Target, the Tir chaperone family protein CesT: MAIAEQLYHKLQPLFKQLNVPAIELNPHGYYALTLEGGQEVFLELTENRDLVMMGMLPLPENPGEALLLELLQANLNIEQQPAIIIAADKERAQLVLWTSLPLNELHHDTLIFLFERLVLTLSVIGRWCQPAVPQGRQATTVEEKRLLQRRHVEALMSQRKNNTEERI
Starting binder, a 64-residue minibinder: RLKVRPRLERTEDGYDVISTITNEDGNSYTFTFFIDADDLESGGFDEDEDEEAILLAIALYLLR

Structure prediction before any mutation:
């Protein structure tokens, strides 16, 4: 089964729940959802048939130290499954929340629950960080953000592989 | 484009975070996360804070 068909099939419960059945797969093999606050949610498959769900929002110019510490602490306890990992891309001023799980373990309720946790968190952090949703600083398109997402995912996956190989 | 509207309701035992997702056509659905006040207090949250601070604390707690 082609990757695009497999991804589409597995994501159907979410798309039905959101009532967005006409959502289009990007030619590069991902779906993107935009939240009103300017946050973006990306859904794609990795080479290893893992679903990656990734939310991106602008990192505020002056994030409070307390907020940053709370975000780091949330990463410490990953007993919630699937875990949502919080990261920052300093060069591109993006806060990134992402999760990954094997596609064959993706059940209807898990998919929807994971999406709900992700978008609630994105929305709340986005409200906390705005006073100006950077006007989506219209220079950043969905495709540009998707490329940033893919680059971040690939870097993280390479780091995991390197750590495994170093333990030989 | 999706609208995500969380709001907080206090209950006897804690808080309900009630969130509505609305698509561009106006179709929506609602989901709720409940958190026990005891669980949230162990995370260092202060009940005297405004709704947005409480929502942030709850959202971060749900990630843990």
């Amino acid at each position: 089964m082609a990757i695009a068909e497999q991804l589409y099939h597995k994501l159907q419960p979410l798309f039905k729940q959101l009532n967005v059945p006409a959502i289009e797969l990007n030619p590069h093999g991902y779906y993107a959802l935009t939240l009103e606050g300017g946050q973006e949610v990306f859904l794609e498959l990795t080479e290893n048939r893992d679903l990656v769900m990734m939310g991106m929002l602008p990192l505020p110019e002056n994030p409070g130290e307390a907020l940053l510490l709370e975000l780091l602490q949330a990463n410490l306890n990953i007993e919630q499954q699937p875990a949502i990992i919080i990261a920052a891309d300093k060069e591109r001023a993006q806060l990134v929340l992402w999760t990954s799980l094997p596609l064959n373990e993706l059940h209807h309720d898990t998919l929807i629950f994971l999406f709900e946790r992700l978008v609630l968190t994105l929305s709340v952090i986005g409200r906390w960080c705005q006073p100006a949703v950077p006007q989506g600083r219209q220079a950043t398109t969905v495709e540009e953000k998707r490329l940033l997402q893919r680059r971040h995912v690939e870097a993280l996956m390479s780091q995991r592989k390197n750590n495994t190989e170093e333990r030989i | 484009r999706l609208k995500v509207r969380p709001r907080l309701e206090r209950t006897e035992d804690g808080y309900d975070v009630i969130s509505t997702i609305t698509n561009e056509d106006g179709n929506s659905y609602t989901f709720t996360f409940f958190i026990d006040a005891d669980d949230l207090e162990s995370g260092g949250f202060d009940e005297d804070e405004d709704e947005e601070a409480i929502l942030l604390a709850i959202a971060l707690y749900l990630l843990r």

CesT is a bacterial chaperone that handles the secreted effector Tir. The site combines a long helix (target Ile112 to Trp128), an edge strand (target Leu33 to Glu36), the end of another helix (target Gln17 and Leu18) and a patch around target Glu70 to Gln80. It is largely nonpolar, with charges at target Glu36, Glu116 and Arg127. The starting binder laid strand 1 along the edge strand, strand 3 across target Gln17 and the long helix, and helix 1 against target Val124 and Trp128.

Structures and outcomes alike are computed, not measured: a structure prediction model assessed each interface, and effects are differences between those assessments. Each candidate was compared with the best design so far, the incumbent.

### Candidate 1: Y29F/F33L/L56M

Three contact residues changed. On strand 3, Tyr29 packed on target Gln17 and hydrogen-bonded to target Glu116, while Phe33 covered target Phe113, Glu116, Arg117 and Leu120. On helix 1, Leu56 sat against target Val124, Ile125 and Trp128.

Carrying Y29F/F33L/L56M, the binder was predicted to be severely impaired in binding relative to the incumbent, which stayed in place. The model settled on no reliable pose, so there are no new contacts to read and the loss cannot be assigned to any one change.

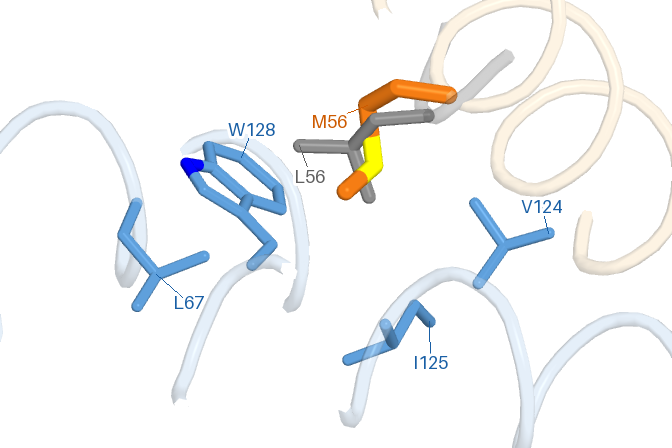
Close-up of L56M near target Leu67, Val124, Ile125 and Trp128, with the old side chain in gray, the new one in orange and the target's residues in blue. These views use one predicted model apiece and draw its polar contacts as dashes; a bond that most other predictions lack is treated as absent in the text.

### Candidate 2: F33I/A59L/L60M

Phe33 was changed again, now with two helix 1 residues: Ala59, which touched target Val124, and Leu60, which packed on target Glu70 and Leu71.

With the incumbent as the baseline, F33I/A59L/L60M was predicted to lower affinity for the target, and it was set aside. Ile33 only grazed target Leu120. Leu59 spread over target Leu120, Thr121 and Val124, and Met60 moved to target Ile125. The binder's Ala53 and Leu63 lost their contacts with target Trp128 and Ile86. The smaller side chain at position 33 probably gave up much of the surface that phenylalanine had covered.

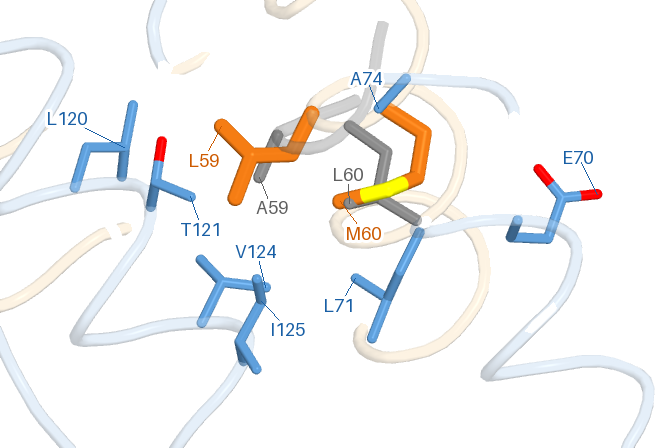
Close-up of L60M and A59L near target Glu70, Leu71, Ala74, Leu120, Thr121, Val124 and Ile125.

### Candidate 3: L2F/A53I/L60H

Leu2, on strand 1, packed on target Leu18, Leu33 and Leu35 and shared backbone hydrogen bonds with target Thr34 and Glu36. Ala53, on helix 1, touched target Trp128, and Leu60 lay on target Glu70 and Leu71.

In the predictions, L2F/A53I/L60H seemed to diminish affinity greatly, and the incumbent was kept. Phe2 held its backbone bonds and added target Val20, but Ile53 had no steady contact and His60 touched only target Ala74. The whole pose shifted, and the binder's Asn23 and Asn27 lost target Asn19. Histidine's polarity may suit this mostly nonpolar helix face poorly, though three changes were made together.

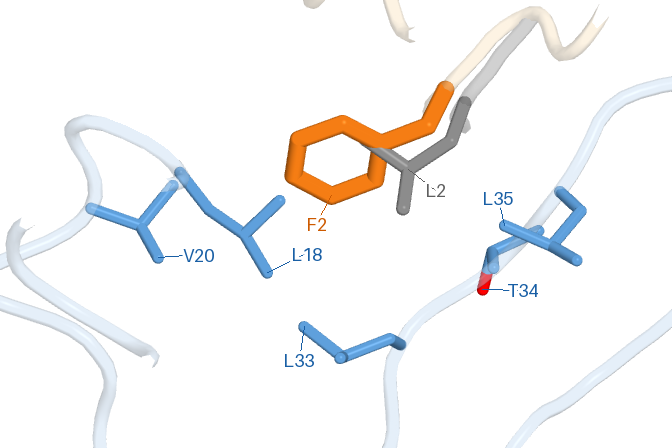
Close-up of L2F near target Leu18, Val20, Leu33, Thr34 and Leu35, with the old binder laid onto the new pose.

### Candidate 4: V4M/F31N/E52T

Val4, on strand 1, packed on target Leu35 and Ser123, and its backbone hydrogen-bonded to Ser123. Phe31, in the middle of strand 3, packed on target Glu116. Glu52, early in helix 1, formed a salt bridge with target Arg127.

Due to V4M/F31N/E52T, the interaction was predicted to be badly undermined, and the incumbent stood. No trustworthy pose emerged, so the new contacts are unknown. One likely contributor is that uncharged threonine cannot form a salt bridge with target Arg127.

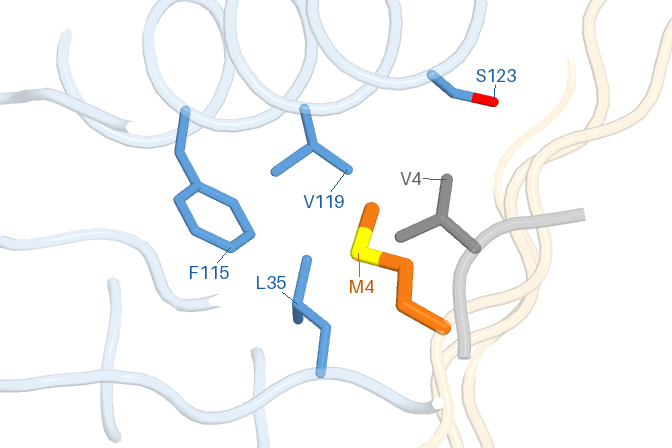
Close-up of V4M near target Leu35, Phe115, Val119 and Ser123.

### Candidate 5: Y29R/L56D

Tyr29 still packed on target Gln17 and hydrogen-bonded to target Glu116, and Leu56 still filled the space beside target Val124, Ile125 and Trp128.

Carrying Y29R/L56D, the binder was modelled as far weaker than the incumbent, which remained. Again the pose was unreliable. Aspartate probably fits badly at position 56, where it would set a negative charge among nonpolar target side chains.

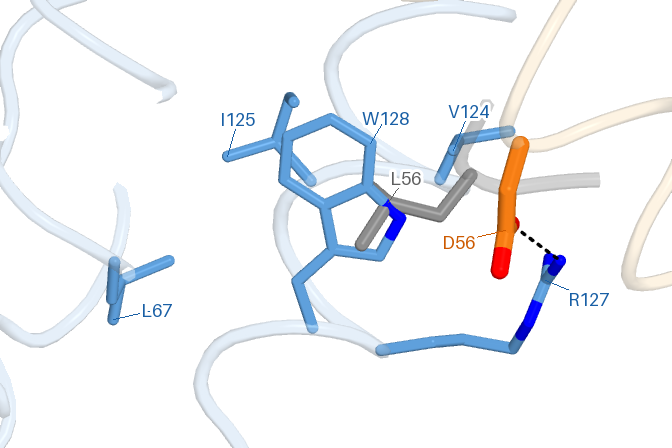
Close-up of L56D near target Leu67, Val124, Ile125, Arg127 and Trp128.

### Candidate 6: P6V/D36K

Pro6, on strand 1, packed on target Leu120, with a backbone hydrogen bond to target Arg127. Asp36, late in strand 3, had no steady contact with the target.

With the incumbent as the baseline, P6V/D36K was predicted to raise affinity for the target by a large margin. Both changes were carried forward. Val6 repeated proline's contacts, and Lys36 still touched nothing. Elsewhere, the binder's Val4 gained target Val119 and Tyr29 packed on target Glu116, while Arg5 lost its salt bridge with target Glu36. Valine generally suits a strand better than proline, which may have helped, but the two changes were not separated.

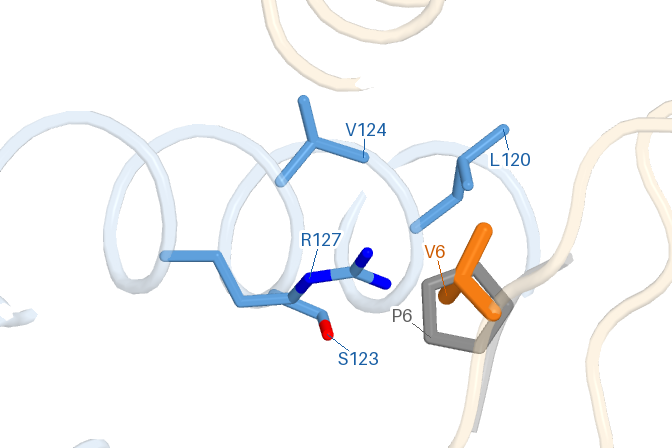
Close-up of P6V near target Leu120, Ser123, Val124 and Arg127.

### Candidate 7: V6P/D13N/K36D

Two of these changes restored starting residues. Val6 packed on target Leu120 and hydrogen-bonded through its backbone to target Arg127; Asp13, in a loop, and Lys36 had no steady contact.

In the predictions, V6P/D13N/K36D seemed to diminish affinity greatly, so Val6 and Lys36 were retained. Pro6 kept target Leu120 but lost the bond to Arg127. The Arg5 salt bridge with target Glu36 returned without rescuing the design. Proline's poor fit within a strand is a plausible cause, although D13N and K36D came with it.

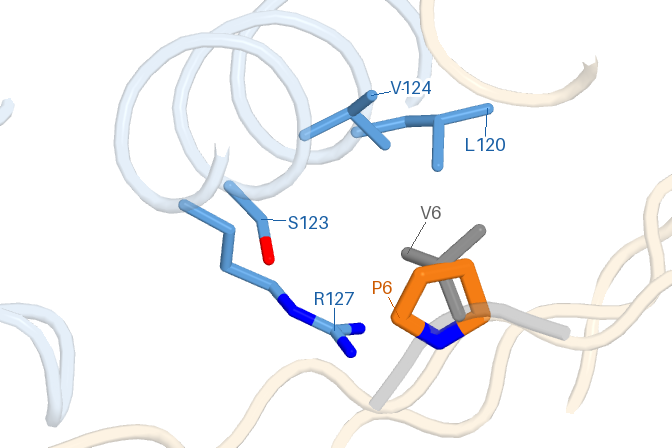
Close-up of V6P near target Leu120, Ser123, Val124 and Arg127.

### Candidate 8: L2I/Y29N

Leu2 now packed on target Leu33 and Leu35 while keeping its backbone bonds to target Thr34 and Glu36. Tyr29 packed on target Gln17 and Glu116 and hydrogen-bonded to Glu116.

Due to L2I/Y29N, the interaction was predicted to be strongly undermined, and neither change was kept. Ile2 held the backbone bonds and packed on target Leu18 and Leu35. Asn29 kept only a hydrogen bond to the backbone of target Gln17. Asparagine is polar and probably offered too little packing there.

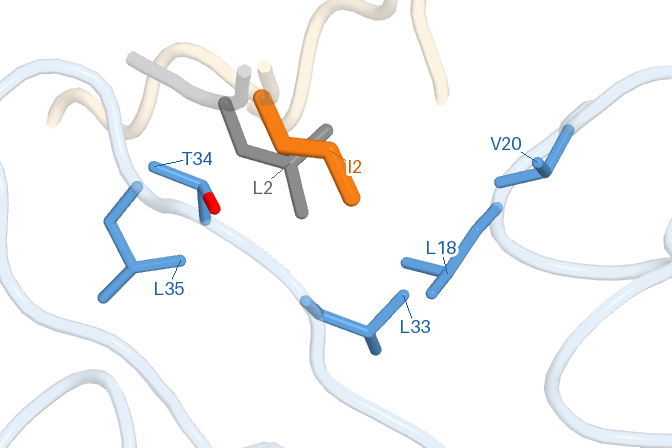
Close-up of L2I near target Leu18, Val20, Leu33, Thr34 and Leu35.

### Candidate 9: F31I/L56M

Phe31 packed on target Glu116, and Leu56 on target Val124 and Trp128.

Carrying F31I/L56M, the binder was predicted to be much impaired in binding relative to the incumbent, which was retained. Ile31 still met target Glu116. Met56 reached target Leu67, Ile125 and Trp128 but left Val124. The binder's Ile21, Asn27 and Tyr29 each lost a contact. Loss of the aromatic ring at position 31 may have contributed, but these contacts only partly explain so large a drop.

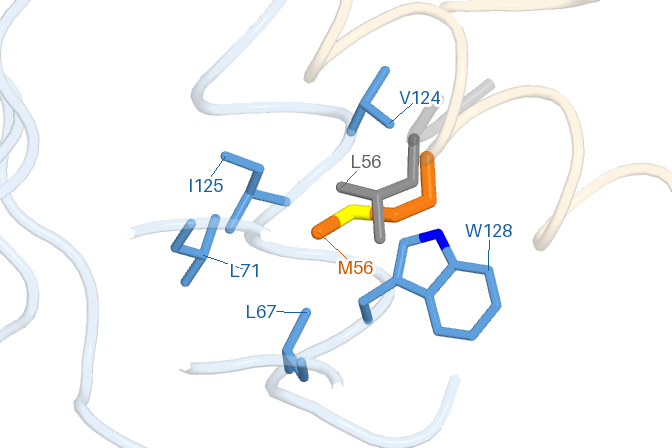
Close-up of L56M near target Leu67, Leu71, Val124, Ile125 and Trp128.

### Candidate 10: F45Y/E49A/D50S

All three residues lie in the loop before helix 1, and none had steady contact with the target.

With the incumbent as the baseline, F45Y/E49A/D50S was predicted to lower affinity for the target, and it was not adopted. The new residues touched nothing either. At a distance, the binder's Arg1, Leu56 and Leu60 lost target Glu36, Val124 and Leu71 respectively. Why loop changes would do this is not evident from the contacts.

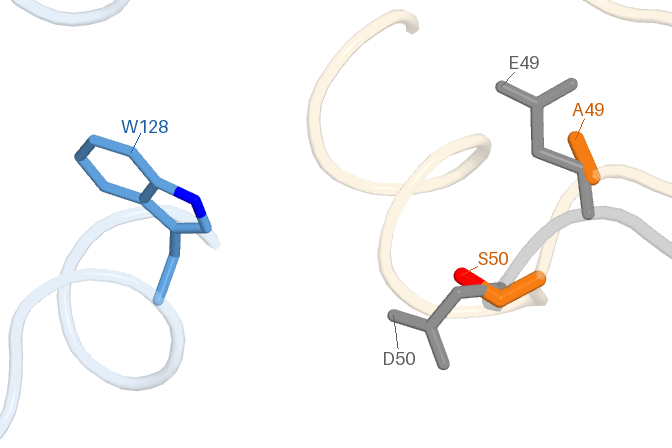
Close-up of D50S and E49A, with target Trp128 shown.

### Candidate 11: V6D/A53V

Val6 packed on target Leu120 and bonded through its backbone to target Arg127, while Ala53 only brushed target Trp128.

In the predictions, V6D/A53V seemed to leave affinity about intact, and the incumbent was kept. Asp6 stayed on target Leu120, hydrogen-bonded to target Ser123 and formed a salt bridge with target Arg127. Val53 packed more firmly on Trp128. The new charge pairing may have offset the loss of a nonpolar side chain.

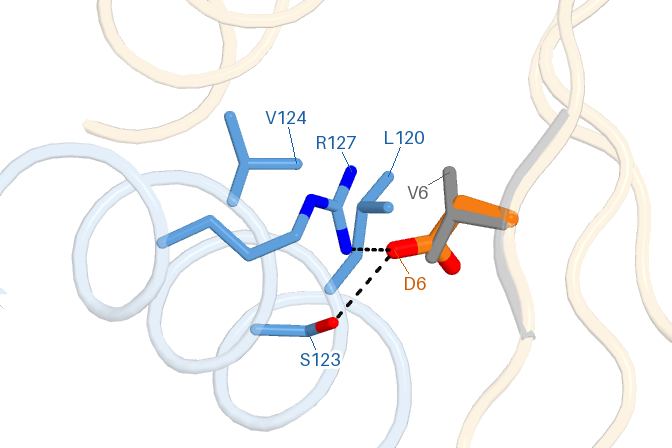
Close-up of V6D near target Leu120, Ser123, Val124 and Arg127, with the old binder laid onto the new pose.

### Candidate 12: F31Y/A53R/R64K

Phe31 packed on target Glu116, and Ala53 brushed target Trp128. Arg64, at the C-terminus, shared backbone hydrogen bonds with target Glu79 and Gln80.

Due to F31Y/A53R/R64K, the interaction was predicted to be undermined, and the incumbent stayed. Tyr31 added a hydrogen bond to the backbone of target Glu116, Arg53 packed on Trp128, and Lys64 kept its backbone bonds. However, the binder's Phe33 lost target Phe113 and Glu116, a nonpolar loss that may have outweighed the gains.

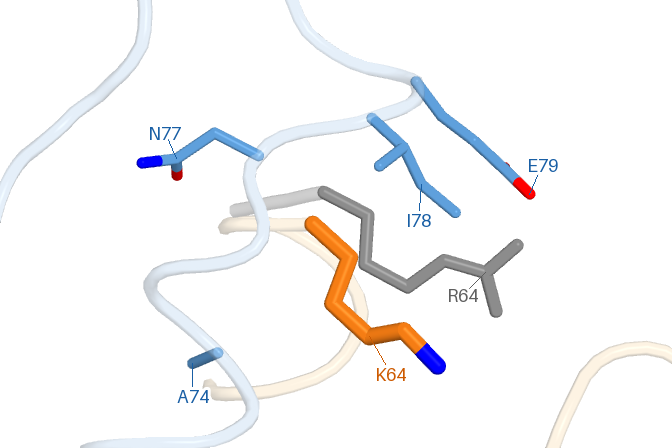
Close-up of R64K near target Ala74, Asn77, Ile78 and Glu79.

### Candidate 13: Y29T/F33M/L56I

Tyr29 packed on target Gln17 and Glu116 and hydrogen-bonded to Glu116. Phe33 covered target Phe113, Glu116, Arg117 and Leu120, and Leu56 packed on target Val124 and Trp128.

Carrying Y29T/F33M/L56I, the binder was predicted to be improved in binding relative to the incumbent, and all three changes were carried forward. Thr29 packed on target Gln17 and Leu18, Met33 kept Phe113 and Glu116, and Ile56 held both of leucine's contacts. Phe31 newly reached target Gln17 and Leu18, perhaps because the smaller threonine left it room.

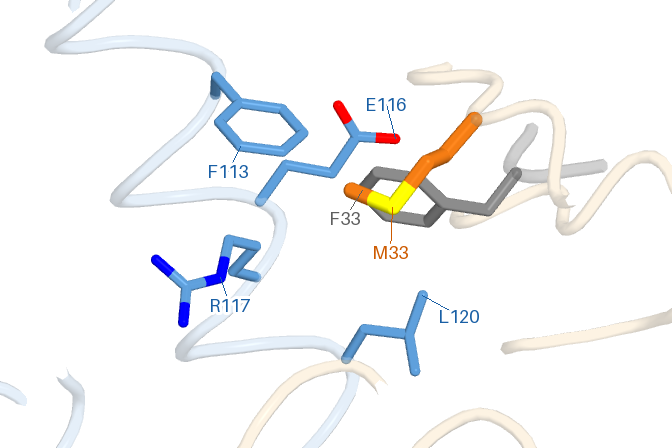
Close-up of F33M near target Phe113, Glu116, Arg117 and Leu120.

### Candidate 14: R1M/L2R/S19T

Arg1 packed on target Thr34. Leu2 packed on target Leu33 and Leu35 and shared backbone bonds with target Thr34 and Glu36. Ser19, on strand 2, grazed target Leu120.

With the incumbent as the baseline, R1M/L2R/S19T was predicted to raise affinity for the target, and the three changes were carried forward. Met1 covered target Thr34, Leu35 and Glu36. Arg2 kept only the backbone bonds, and Thr19 grazed target Val119 and Leu120. The binder's Val4 gained a backbone bond to target Glu36. Methionine's nonpolar side chain probably suits target Leu35 better than arginine's charge.

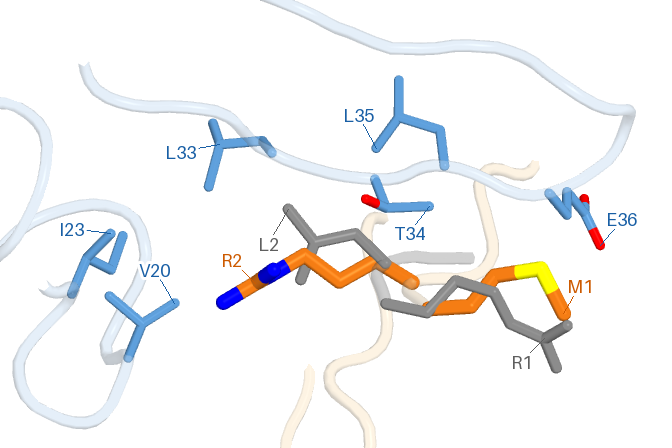
Close-up of L2R and R1M near target Val20, Ile23, Leu33, Thr34, Leu35 and Glu36, with the old binder laid onto the new pose.

### Candidate 15: F31W/L55Y/A59F

Phe31 now packed on target Gln17, Leu18, Ile112, Phe115 and Glu116. On helix 1, Leu55 touched target Val124, and Ala59 touched target Thr121 and Val124.

In the predictions, F31W/L55Y/A59F seemed to diminish affinity greatly, and the incumbent was retained. No dependable pose was found. Each change put a larger ring system or side chain into an occupied contact region, so crowding is a reasonable suspicion.

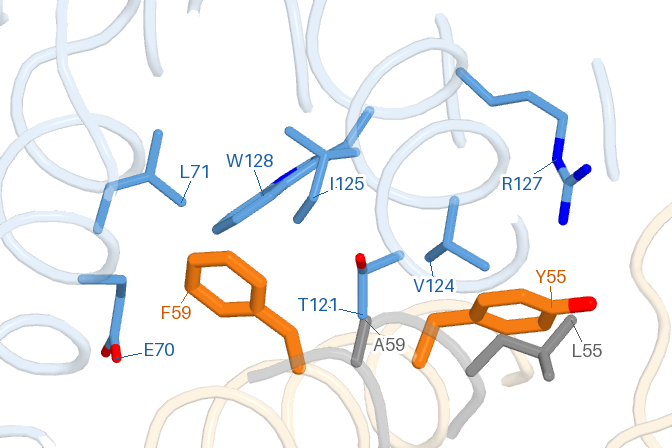
Close-up of A59F and L55Y near target Glu70, Leu71, Thr121, Val124, Ile125, Arg127 and Trp128, with the variant laid onto the earlier design's pose.

### Candidate 16: R2A/K3L/A59M

Arg2 shared backbone bonds with target Thr34 and Glu36, Lys3 packed on target Glu36, and Ala59 touched target Thr121 and Val124.

Due to R2A/K3L/A59M, the interaction was predicted to be heavily undermined, and nothing was carried forward. Met59 spread over target Leu120, Thr121, Val124, Ile125 and Trp128, but Ala2 kept only the bond to Thr34, and Val4 lost its backbone bond to Glu36. Leu3 still packed on Glu36, yet without lysine's positive charge beside that acid, which may have mattered.

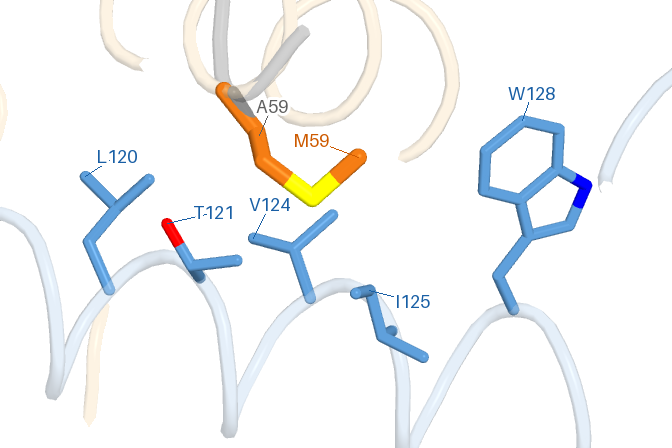
Close-up of A59M near target Leu120, Thr121, Val124, Ile125 and Trp128.

### Candidate 17: F31L/L55V/I56V

Phe31 covered target Gln17, Leu18, Ile112, Phe115 and Glu116. Leu55 packed on target Val124, and Ile56 on target Val124 and Trp128.

Carrying F31L/L55V/I56V, the binder was predicted to be greatly impaired in binding relative to the incumbent, which stood. The pose was again unreliable. All three changes shortened or shrank nonpolar side chains, so lost packing is the likeliest reason.

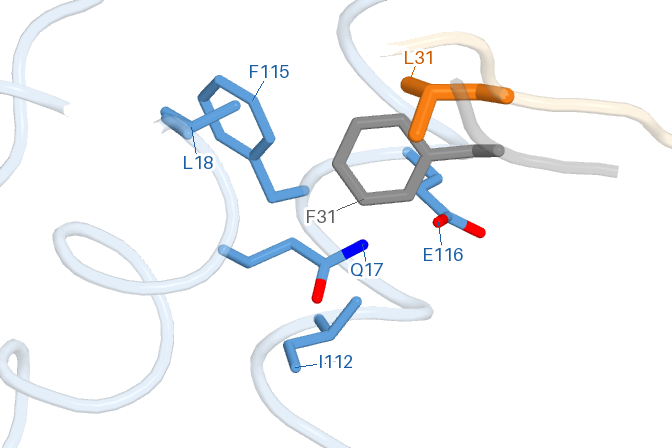
Close-up of F31L near target Gln17, Leu18, Ile112, Phe115 and Glu116.

### Best design and lessons

The best design was the incumbent set by candidate 14. It differs from the start by R1M/L2R/P6V/S19T/Y29T/F33M/D36K/L56I, and its predicted binding is far better.

Best binder: MRKVRVRLERTEDGYDVITTITNEDGNSTTFTMFIKADDLESGGFDEDEDEEAILIAIALYLLR

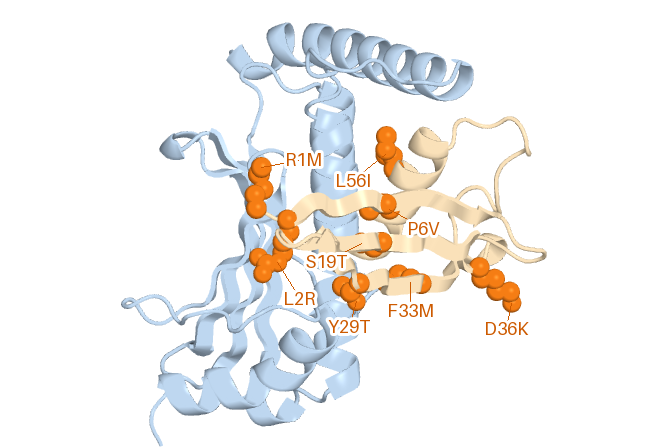
The whole final complex, with the target in pale blue, the binder in pale orange and the side chains that differ from the start as orange spheres.

Because every candidate combined changes, these lessons are what the predictions favor, not isolated effects. Along the target's edge strand, they favor backbone pairing from position 2 to Thr34 and Glu36, a nonpolar Met1, and Lys3 beside Glu36. At position 6, valine and aspartate were both tolerated, whereas proline did worse in company with other changes.

On strand 3, Phe31 looks central: asparagine, isoleucine, tyrosine, tryptophan and leucine all appeared in weaker candidates. Position 29 favors a small threonine that still packs. Position 33 favors a long nonpolar side chain over target Phe113 and Glu116; methionine served, while leucine and isoleucine came with losses.

On helix 1, the predictions favor Glu52 opposite target Arg127, Leu55 and Ile56 against Val124, a small Ala59, and Leu60. At position 56, methionine, valine and aspartate all came with large losses. The main things to avoid are charge buried beside Val124 and Trp128, bulk at position 59, and the assumption that more contacts mean stronger binding: Met59 gained several in a candidate predicted to be much weaker.